Engineer: This site on a Burkholderia helix-turn-helix domain protein mixes arginines and acidic side chains with nonpolar patches. How does a nanobody cover such a surface while making up for the water those charges lose?

The target sequence is: MDCARGRFKPLLDHVRRNLGARHRVSDMAERACMSPRHFARAFQEETGLTPAKAVEKLRVEAARAALESGASSLQRVANECGFGDAENMRRSFVRLLDVPPSLLRAR

The starting nanobody is: EVQLVESGGGVVQPGGSLRLSCAASGFTVSDHPMYWYRQAAGIERELIASINPDGRKYYVDSVKGRFTISRDNSENTMYLQMNSLRAEDTGLYYCASDIYDDGSDDFDPDPYWGQGTLVTVSS

Predicted starting complex, target first:
């Protein structure tokens, strides 16, 4: 792992490839070769988002793409994108996009 | 300890108004997303309104223009003003909040819920 770079793109690419997996702040910090406190601060300074918000944003982006591509089950998309259930996904969509996931299944 | 306590439910005729309150303790209402849910008999709870920390509001189509979510930070209380009530608005109304308490980010955390307050719209 290249800890000398301090950049978070490789970490976010890892999250993007593994949306259904658990991404605790402590695990993300370890992957970035930082303590949890230093990681959270540095991450927010460089990305403008907390680690939790960045993971949520990536999950919403992936779920939106799946729904716009014709996925038929909100529960299945929620599970596959790491939300756990459709209601958790709905709250994230409302927070980030101001629309529910069901609206994004339209043409 | 986080607590959410709803009040203001009651029996009202169609076309009437009610104002629901959600008094919060253990956290600051303006720092977290706040939600109103409604549960009619035989149906799962459904999100009907929300307010984000930045003040952005969301409503489902069935209540837009009739319901208004708001908050009073000095009272640490969220409100739902319900006007032009209809029979289909009958149900248990819950407030809820997502409060991130330990930095976990694998899921949206399960929200904290109030006990619910009953709204009955009937002639």
């Amino acid at each position: 792992m290249d800890c000398a770079r301090g950049r978070f793109k490789p970490l976010l690419d890892h999250v993007r490839r593994n949306l259904g997996a658990r991404h605790r702040v402590s695990d993300m910090a370890e992957r970035a070769c930082m303590s949890p406190r230093h990681f959270a601060r540095a991450f927010q300074e460089e990305t403008g988002l907390t680690p939790a918000k960045a993971v949520e944003k990536l999950r919403v982006e992936a779920a939106r793409a799946a729904l716009e591509s014709g996925a038929s089950s909100l529960q299945r998309v929620a599970n596959e994108c790491g939300f756990g259930d459709a209601e958790n996904m709905r709250r994230s969509f409302v927070r980030l996009l101001d629309v529910p996931p069901s609206l994004l299944r339209a043409r | 300890e986080v607590q959410l306590v709803e009040s203001g439910g009651g029996v009202v005729q169609p076309g009437g108004s009610l104002r629901l309150s959600c008094a919060a303790s253990g956290f600051t209402v303006s720092d977290h997303p706040m939600y109103w849910y409604r549960q009619a008999a035989g149906i799962e709870r459904e999100l009907i309104a929300s307010i984000n920390p930045d003040g952005r509001k969301y409503y489902v189509d069935s209540v837009k223009g009739r319901f208004t979510i708001s908050r009073d930070n000095s009272e640490n209380t969220m409100y739902l003003q319900m006007n032009s009530l209809r029979a289909e608005d009958t149900g248990l109304y819950y407030c809820a909040s997502d409060i991130y308490d330990d930095g976990s980010d694998d899921f949206d955390p399960d929200p904290y819920w109030g006990q619910g307050t009953l709204v009955t719209v009937s002639s």

Analyst: The mutants let us compare options. Every structure and outcome here is a computational prediction, and none comes from an assay. Numbering runs sequentially along each chain, without an antibody scheme. All substitutions are in the binder, and each mutant is compared with the parent sequence, the best design up to that point.

Engineer: What happens with S50K and N52E in CDR2?

Analyst: The pair is predicted to diminish binding sharply. In the parent sequence, S50 only grazes target V94, while N52 hydrogen-bonds to the backbone of target R95. The mutant has no reliable pose. Longer, charged side chains may fit poorly here, but their effects cannot be separated.

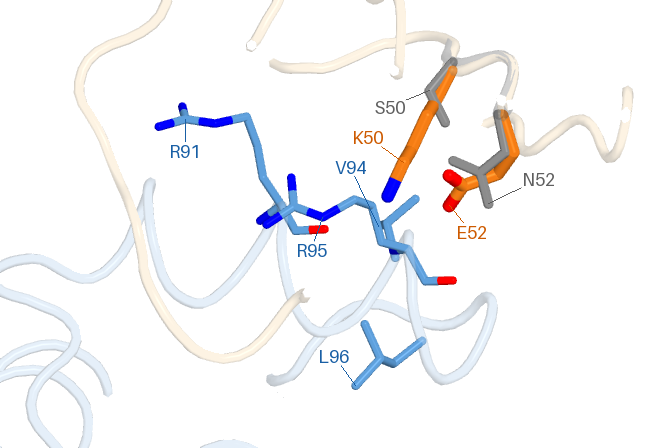
S50K and N52E overlaid on the parent pose near target R91, V94, R95 and L96, with old side chains gray, new ones orange and target residues blue. Dashes in these pictures mark polar contacts in a single prediction; the text goes by what most predictions agree on, which may be fewer bonds.

Engineer: And P33W in CDR1 with Y58R in CDR2?

Analyst: That mutant scores far below the parent sequence and cannot be placed with confidence. Binder P33 originally rests against target R95, and Y58 against target V94 and P100. Tryptophan could crowd the arginine, or the new charge could suit the nonpolar patch badly.

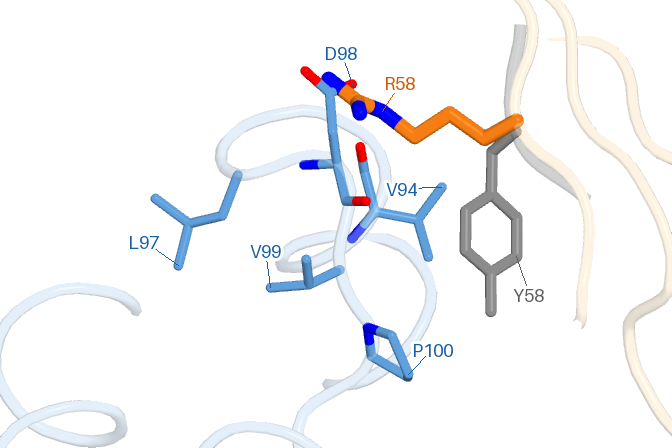
Y58R overlaid on the parent pose, with target V94, L97, D98, V99 and P100.

Engineer: What about reversing a CDR3 charge with D98K?

Analyst: It is expected to be a much weaker binder. Binder D98 forms salt bridges with target R91 and R95. No dependable pose emerges with lysine, which probably turns that attraction into repulsion.

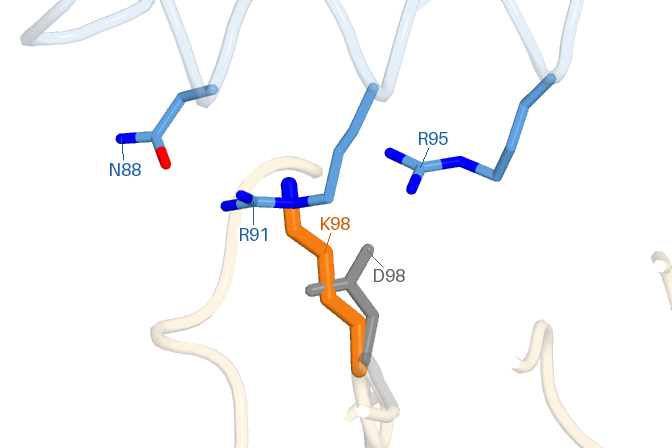
Binder D98K overlaid on the parent pose, with target N88, R91 and R95.

Engineer: How do R56W in CDR2 and G103Y in CDR3 fare?

Analyst: Together they score far below the parent sequence, leaving the pose uncertain. Binder R56 hydrogen-bonds to the target's R95 backbone and pairs with the target's own D98, a salt bridge tryptophan cannot make. G103 has no lasting contact, although replacing glycine could restrict the loop.

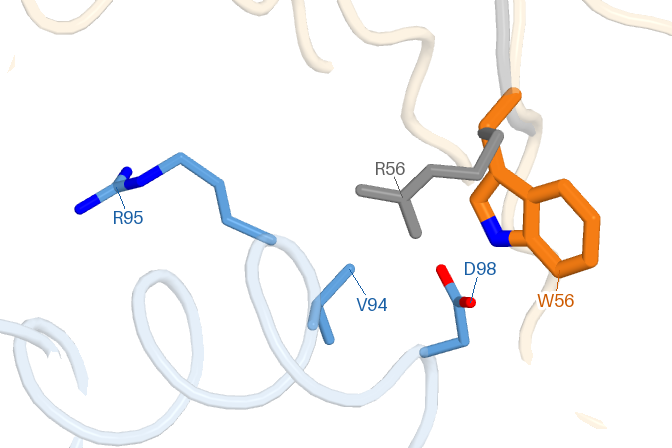
R56W overlaid on the parent pose, with target V94, R95 and D98.

Engineer: What about Y58W with D110T in CDR3?

Analyst: This pair is predicted to boost binding, and the mutant becomes the parent sequence. W58 keeps tyrosine's contacts with target V94 and P100, and also lies against target D98 and hydrogen-bonds to its backbone. Position 110 has no steady contact before or after.

The pose shifts too. Binder D98 now presses against target R91 as binder P111 loses that packing, and binder D105 gains hydrogen bonds to the backbone of target V25 and S26. The larger ring may help, or T110 may reshape CDR3, so neither gets sole credit.

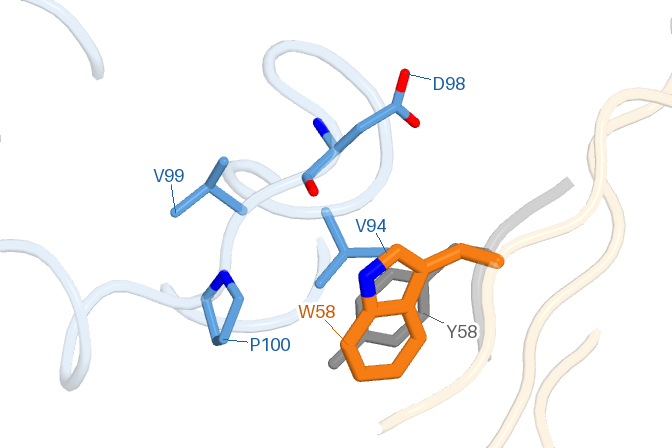
Y58W with target V94, D98, V99 and P100.

Engineer: What does N52E do alone in this background?

Analyst: It is predicted to diminish binding greatly. N52 now only brushes target R95, whereas glutamate lies against it. Binder P111 regains target R91, but binder L47 loses target V94, W58 loses its packing against target D98, and D105 loses its bond to the target's V25 backbone. Accommodating glutamate seems to disturb the wider interface, despite the opposite charge nearby.

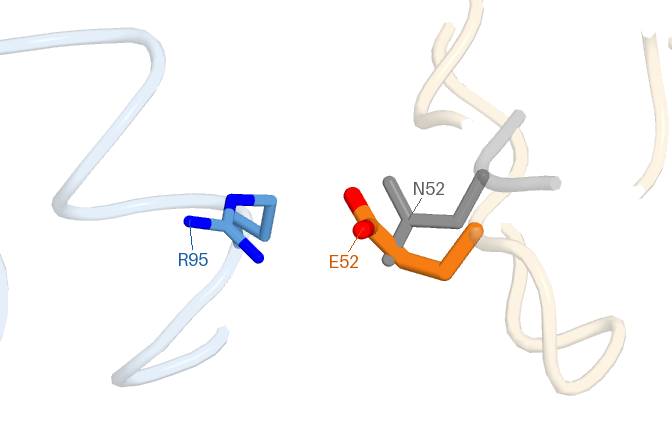
N52E beside target R95.

Engineer: And R56E together with F107M in CDR3?

Analyst: The mutant scores far below the parent sequence, with no trustworthy pose. Glutamate puts a negative charge where R56 pairs with target D98, which suggests repulsion. Methionine replaces a ring nestled among target H23, R24, V25, M28, P51, A52 and V55. Either substitution could be responsible.

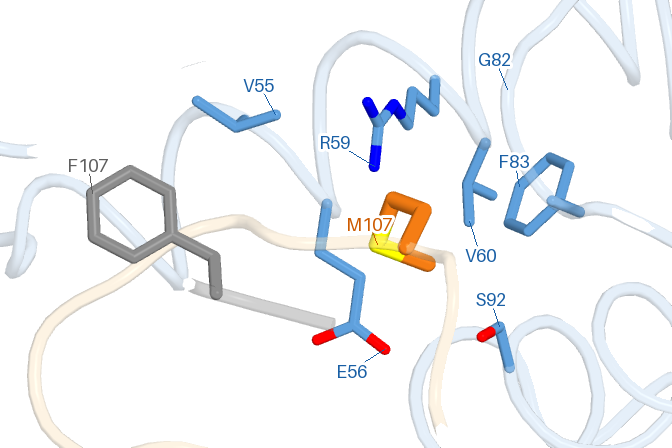
F107M overlaid on the parent pose, with target V55, E56, R59, V60, G82, F83 and S92.

Engineer: How about W58R with D105E in CDR3?

Analyst: A much weaker binder is expected, and its placement is unresolved. W58 covers target V94, D98 and P100, while D105 sits against target R24 and hydrogen-bonds to V25 and S26. Glutamate keeps the charge but may be too long for those bonds, and arginine may be a poor replacement for the ring.

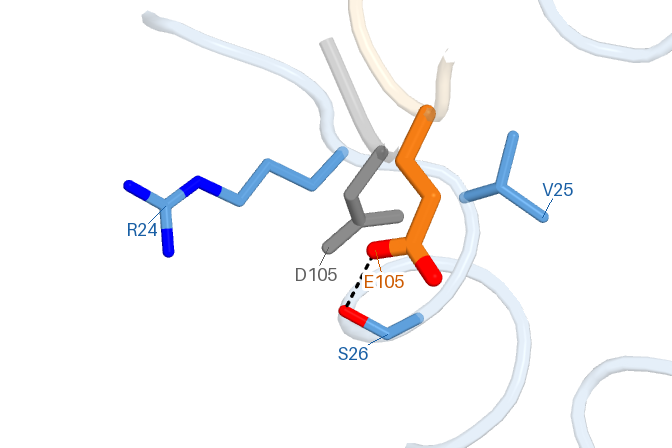
D105E with target R24, V25 and S26.

Engineer: What follows from W58Y and D98W?

Analyst: They are predicted to diminish binding severely, with no convincing pose. Tyrosine at 58 already fits in the starting design, so suspicion falls on replacing binder D98 with a bulky ring that cannot form salt bridges to target R91 and R95.

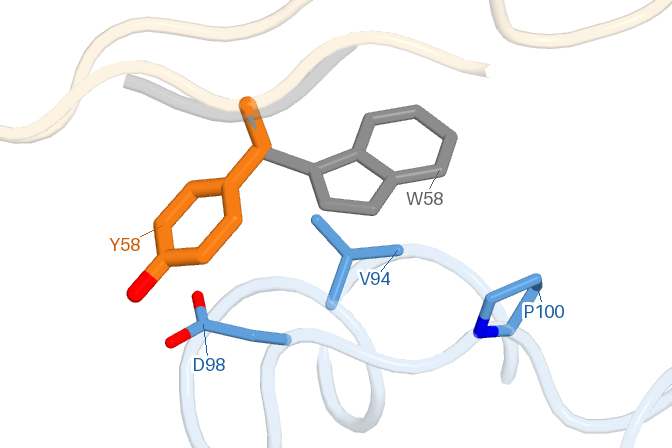
W58Y overlaid on the parent pose, with target V94, D98 and P100.

Engineer: And P33G alone?

Analyst: It scores below the parent sequence. Glycine gives up proline's contact with target R95. Binder D106 gains a salt bridge to target R24, and binder P109 reaches target N88 and R91, but binder L47, W58 and D98 each lose some packing. Proline plausibly supplies both a small contact surface and useful stiffness.

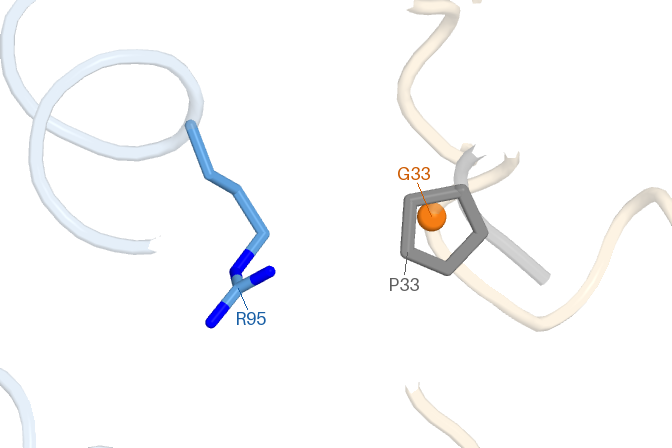
P33G beside target R95.

Engineer: What if W58Y comes with D98S?

Analyst: This is expected to be a far weaker binder, and no pose is reliable. Serine is small, so crowding is unlikely, but it lacks the charge that pairs binder D98 with target R91 and R95. That loss is the likelier cause, though W58's bond to the target backbone may also count.

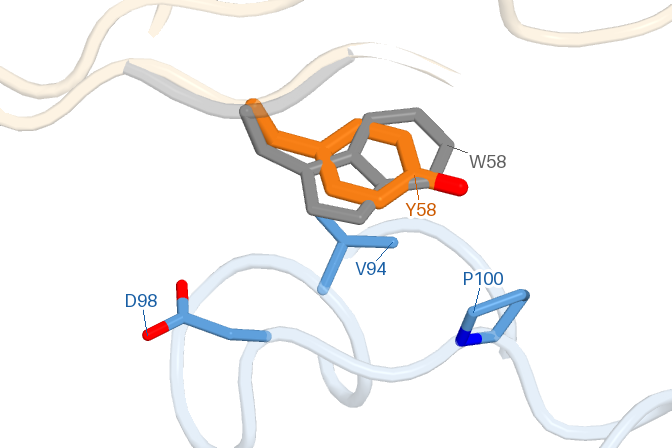
W58Y laid onto the parent pose beside target V94, D98 and P100.

Engineer: How does N52S compare?

Analyst: It is predicted to diminish binding. Asparagine has only a glancing contact with target R95, and serine makes no steady contact at all. So small a difference does not explain the result.

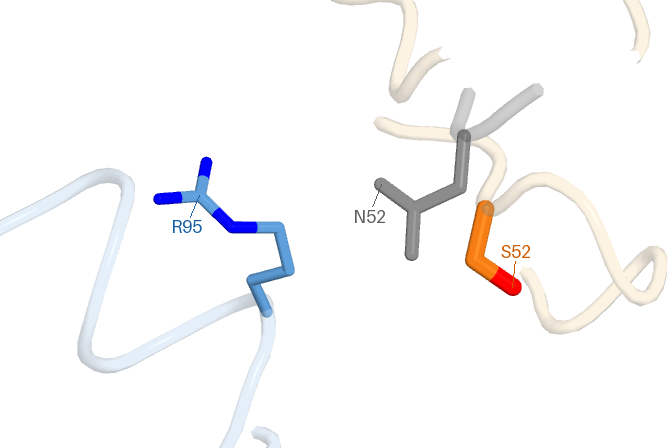
N52S beside target R95.

Engineer: What about Y35V in CDR1 with D106S in CDR3?

Analyst: The mutant scores far below the parent sequence and has no settled pose. Binder Y35 lies against target R91 and hydrogen-bonds to R95, while binder D106 forms a salt bridge with target R22. Valine lacks the ring and hydroxyl, and serine lacks the charge, so both may leave target arginines less well partnered.

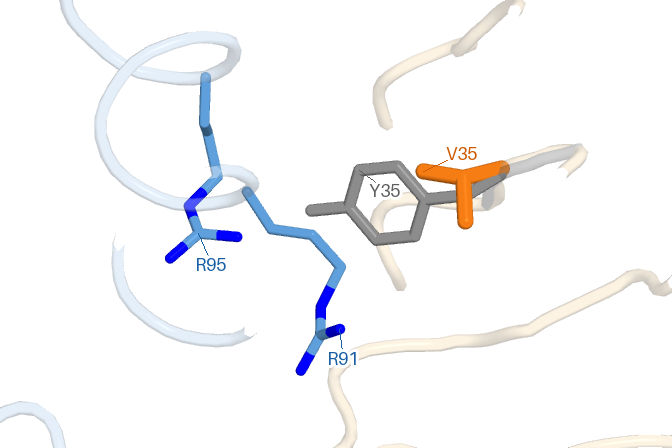
Y35V overlaid on the parent pose, with target R91 and R95.

Engineer: And W58M with D105V?

Analyst: These are predicted to diminish binding markedly, with the pose again in doubt. Methionine cannot reproduce tryptophan's hydrogen bond to the target's D98 backbone, and valine's side chain cannot accept hydrogen bonds from target V25 and S26. Either loss could matter.

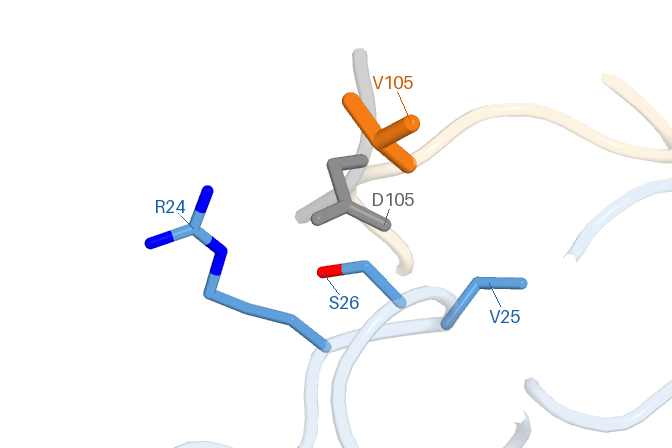
D105V with target R24, V25 and S26.

Engineer: What does Y35D do by itself?

Analyst: It is expected to be a much weaker binder, with no credible pose. An acid might look well suited to target R91 and R95, but tyrosine's reach and flat surface apparently matter more. Aspartate might also repel binder D98, which already engages those arginines.

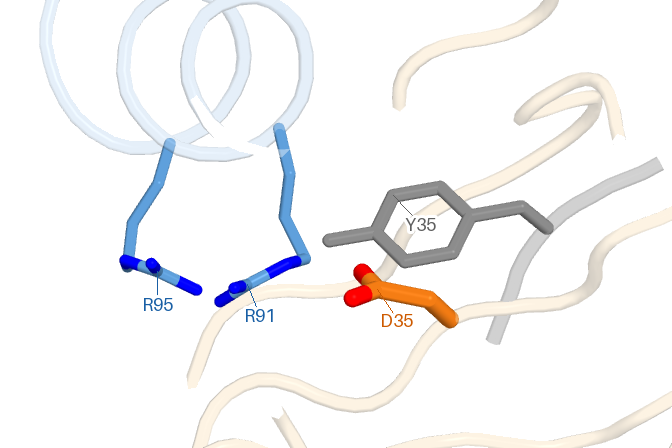
Y35D with target R91 and R95.

Engineer: How about W58Y with F107Q?

Analyst: That mutant scores above the parent sequence and replaces it. Y58 still covers target V94, D98 and P100, though without tryptophan's hydrogen bond. Q107 touches less of the pocket than phenylalanine, keeping target P51 and A52, but adds hydrogen bonds to the backbone of target H23 and A52. Those bonds may offset the lost packing, although neither substitution is isolated.

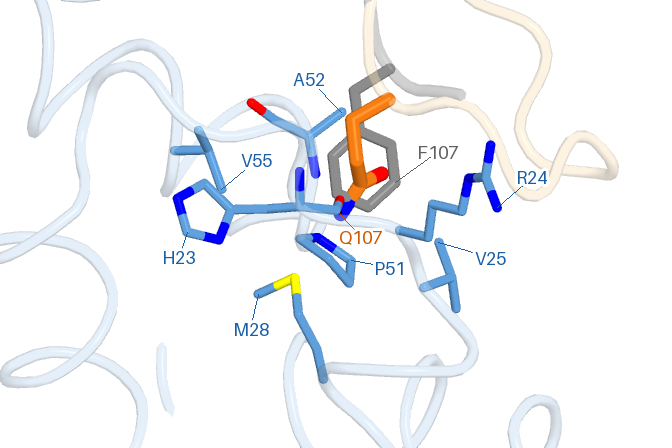
F107Q with target H23, R24, V25, M28, P51, A52 and V55.

Engineer: And Q107I?

Analyst: It is predicted to boost binding and is carried forward. Isoleucine gives up glutamine's side-chain hydrogen bonds, but its backbone bonds to that of target H23, and it fits against target H23, M28, P51, A52 and V55. A compact, branched side chain seems to fill this largely nonpolar pocket while letting the main chains pair.

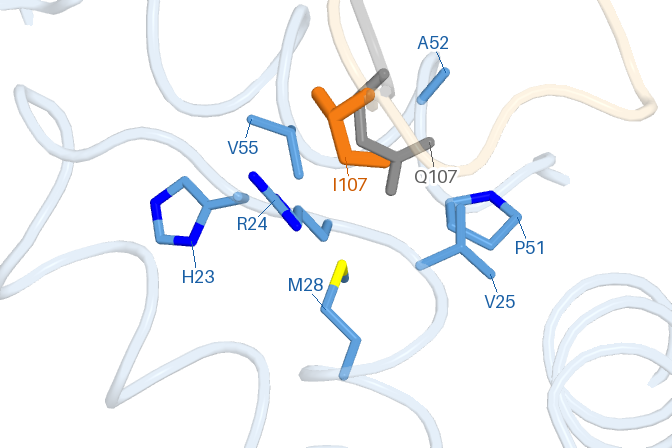
Q107I with target H23, R24, V25, M28, P51, A52 and V55.

Engineer: What happens with Y58S and, in CDR3, P111L?

Analyst: A weaker binder is expected. Serine hydrogen-bonds to target D98 but gives up the ring's packing across target V94, D98 and P100. L111 rests against target R91, which proline only skims, while binder D98 loses its packing there. The new contacts apparently fail to repay the old.

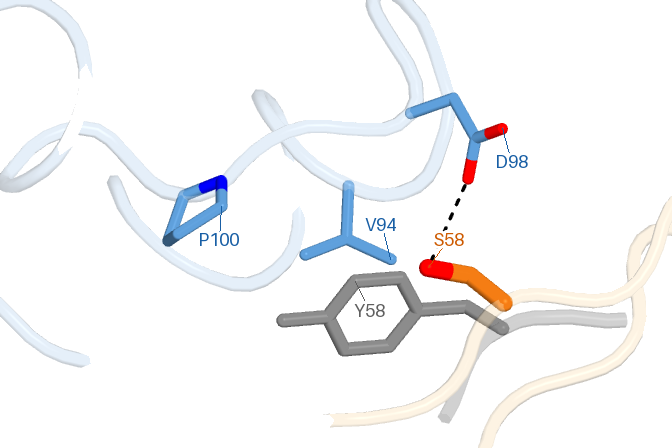
Y58S with target V94, D98 and P100.

Engineer: And D98P with D105L?

Analyst: The pair scores far below the parent sequence and cannot be positioned reliably. Proline removes the acid that bridges target R91 and R95. Leucine removes the carboxylate from D105, which in the parent sequence lies against target R24 and S26 and hydrogen-bonds to V25 and S26. Both polar anchors are probably compromised.

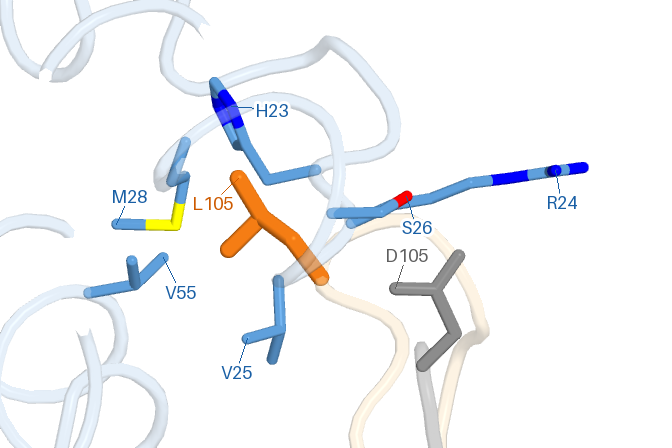
D105L overlaid on the parent pose, with target H23, R24, V25, S26, M28 and V55.

Engineer: Which design ranks highest overall?

Analyst: The Q107I mutant, which differs from the start by F107I and D110T, with tyrosine back at 58. It scores far above the start, and its interface is predicted with confidence.

Its sequence is: EVQLVESGGGVVQPGGSLRLSCAASGFTVSDHPMYWYRQAAGIERELIASINPDGRKYYVDSVKGRFTISRDNSENTMYLQMNSLRAEDTGLYYCASDIYDDGSDDIDPTPYWGQGTLVTVSS

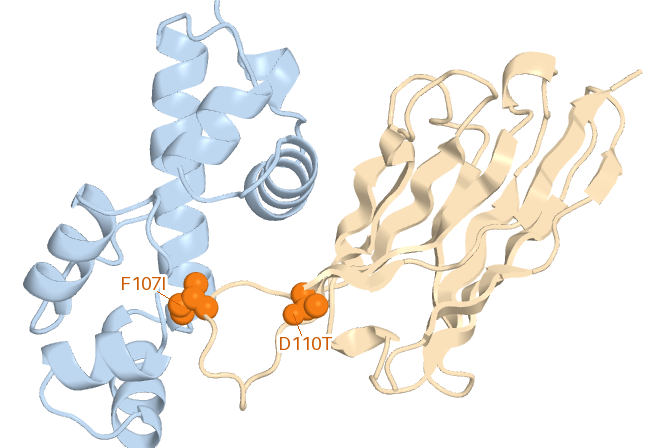
The whole final complex, with the target pale blue, the binder pale orange and side chains that differ from the start as orange spheres.

Engineer: So what does this target want from a binder?

Analyst: Around target R91 and R95, the predictions favor aspartate at binder position 98, tyrosine at 35 and proline at 33, with asparagine preferred at 52. Position 58 appears to suit an aromatic ring over target V94 and P100. At 107, isoleucine is favored for the pocket around target M28, P51, A52 and V55.

They also support keeping binder D105 against target V25 and S26, D106 against target R22, and R56 against the target's R95 backbone, though these change only in paired substitutions. Binder Y37, L47, Y100 and D108 complete the modelled interface but are never varied.

The predictions argue against removing or reversing the charge at binder 98, stripping the rings from 35 or 58, and adding acids merely because arginines are close, as at 35 and 52. Charge appears to help here only where the side chain's length and shape also fit.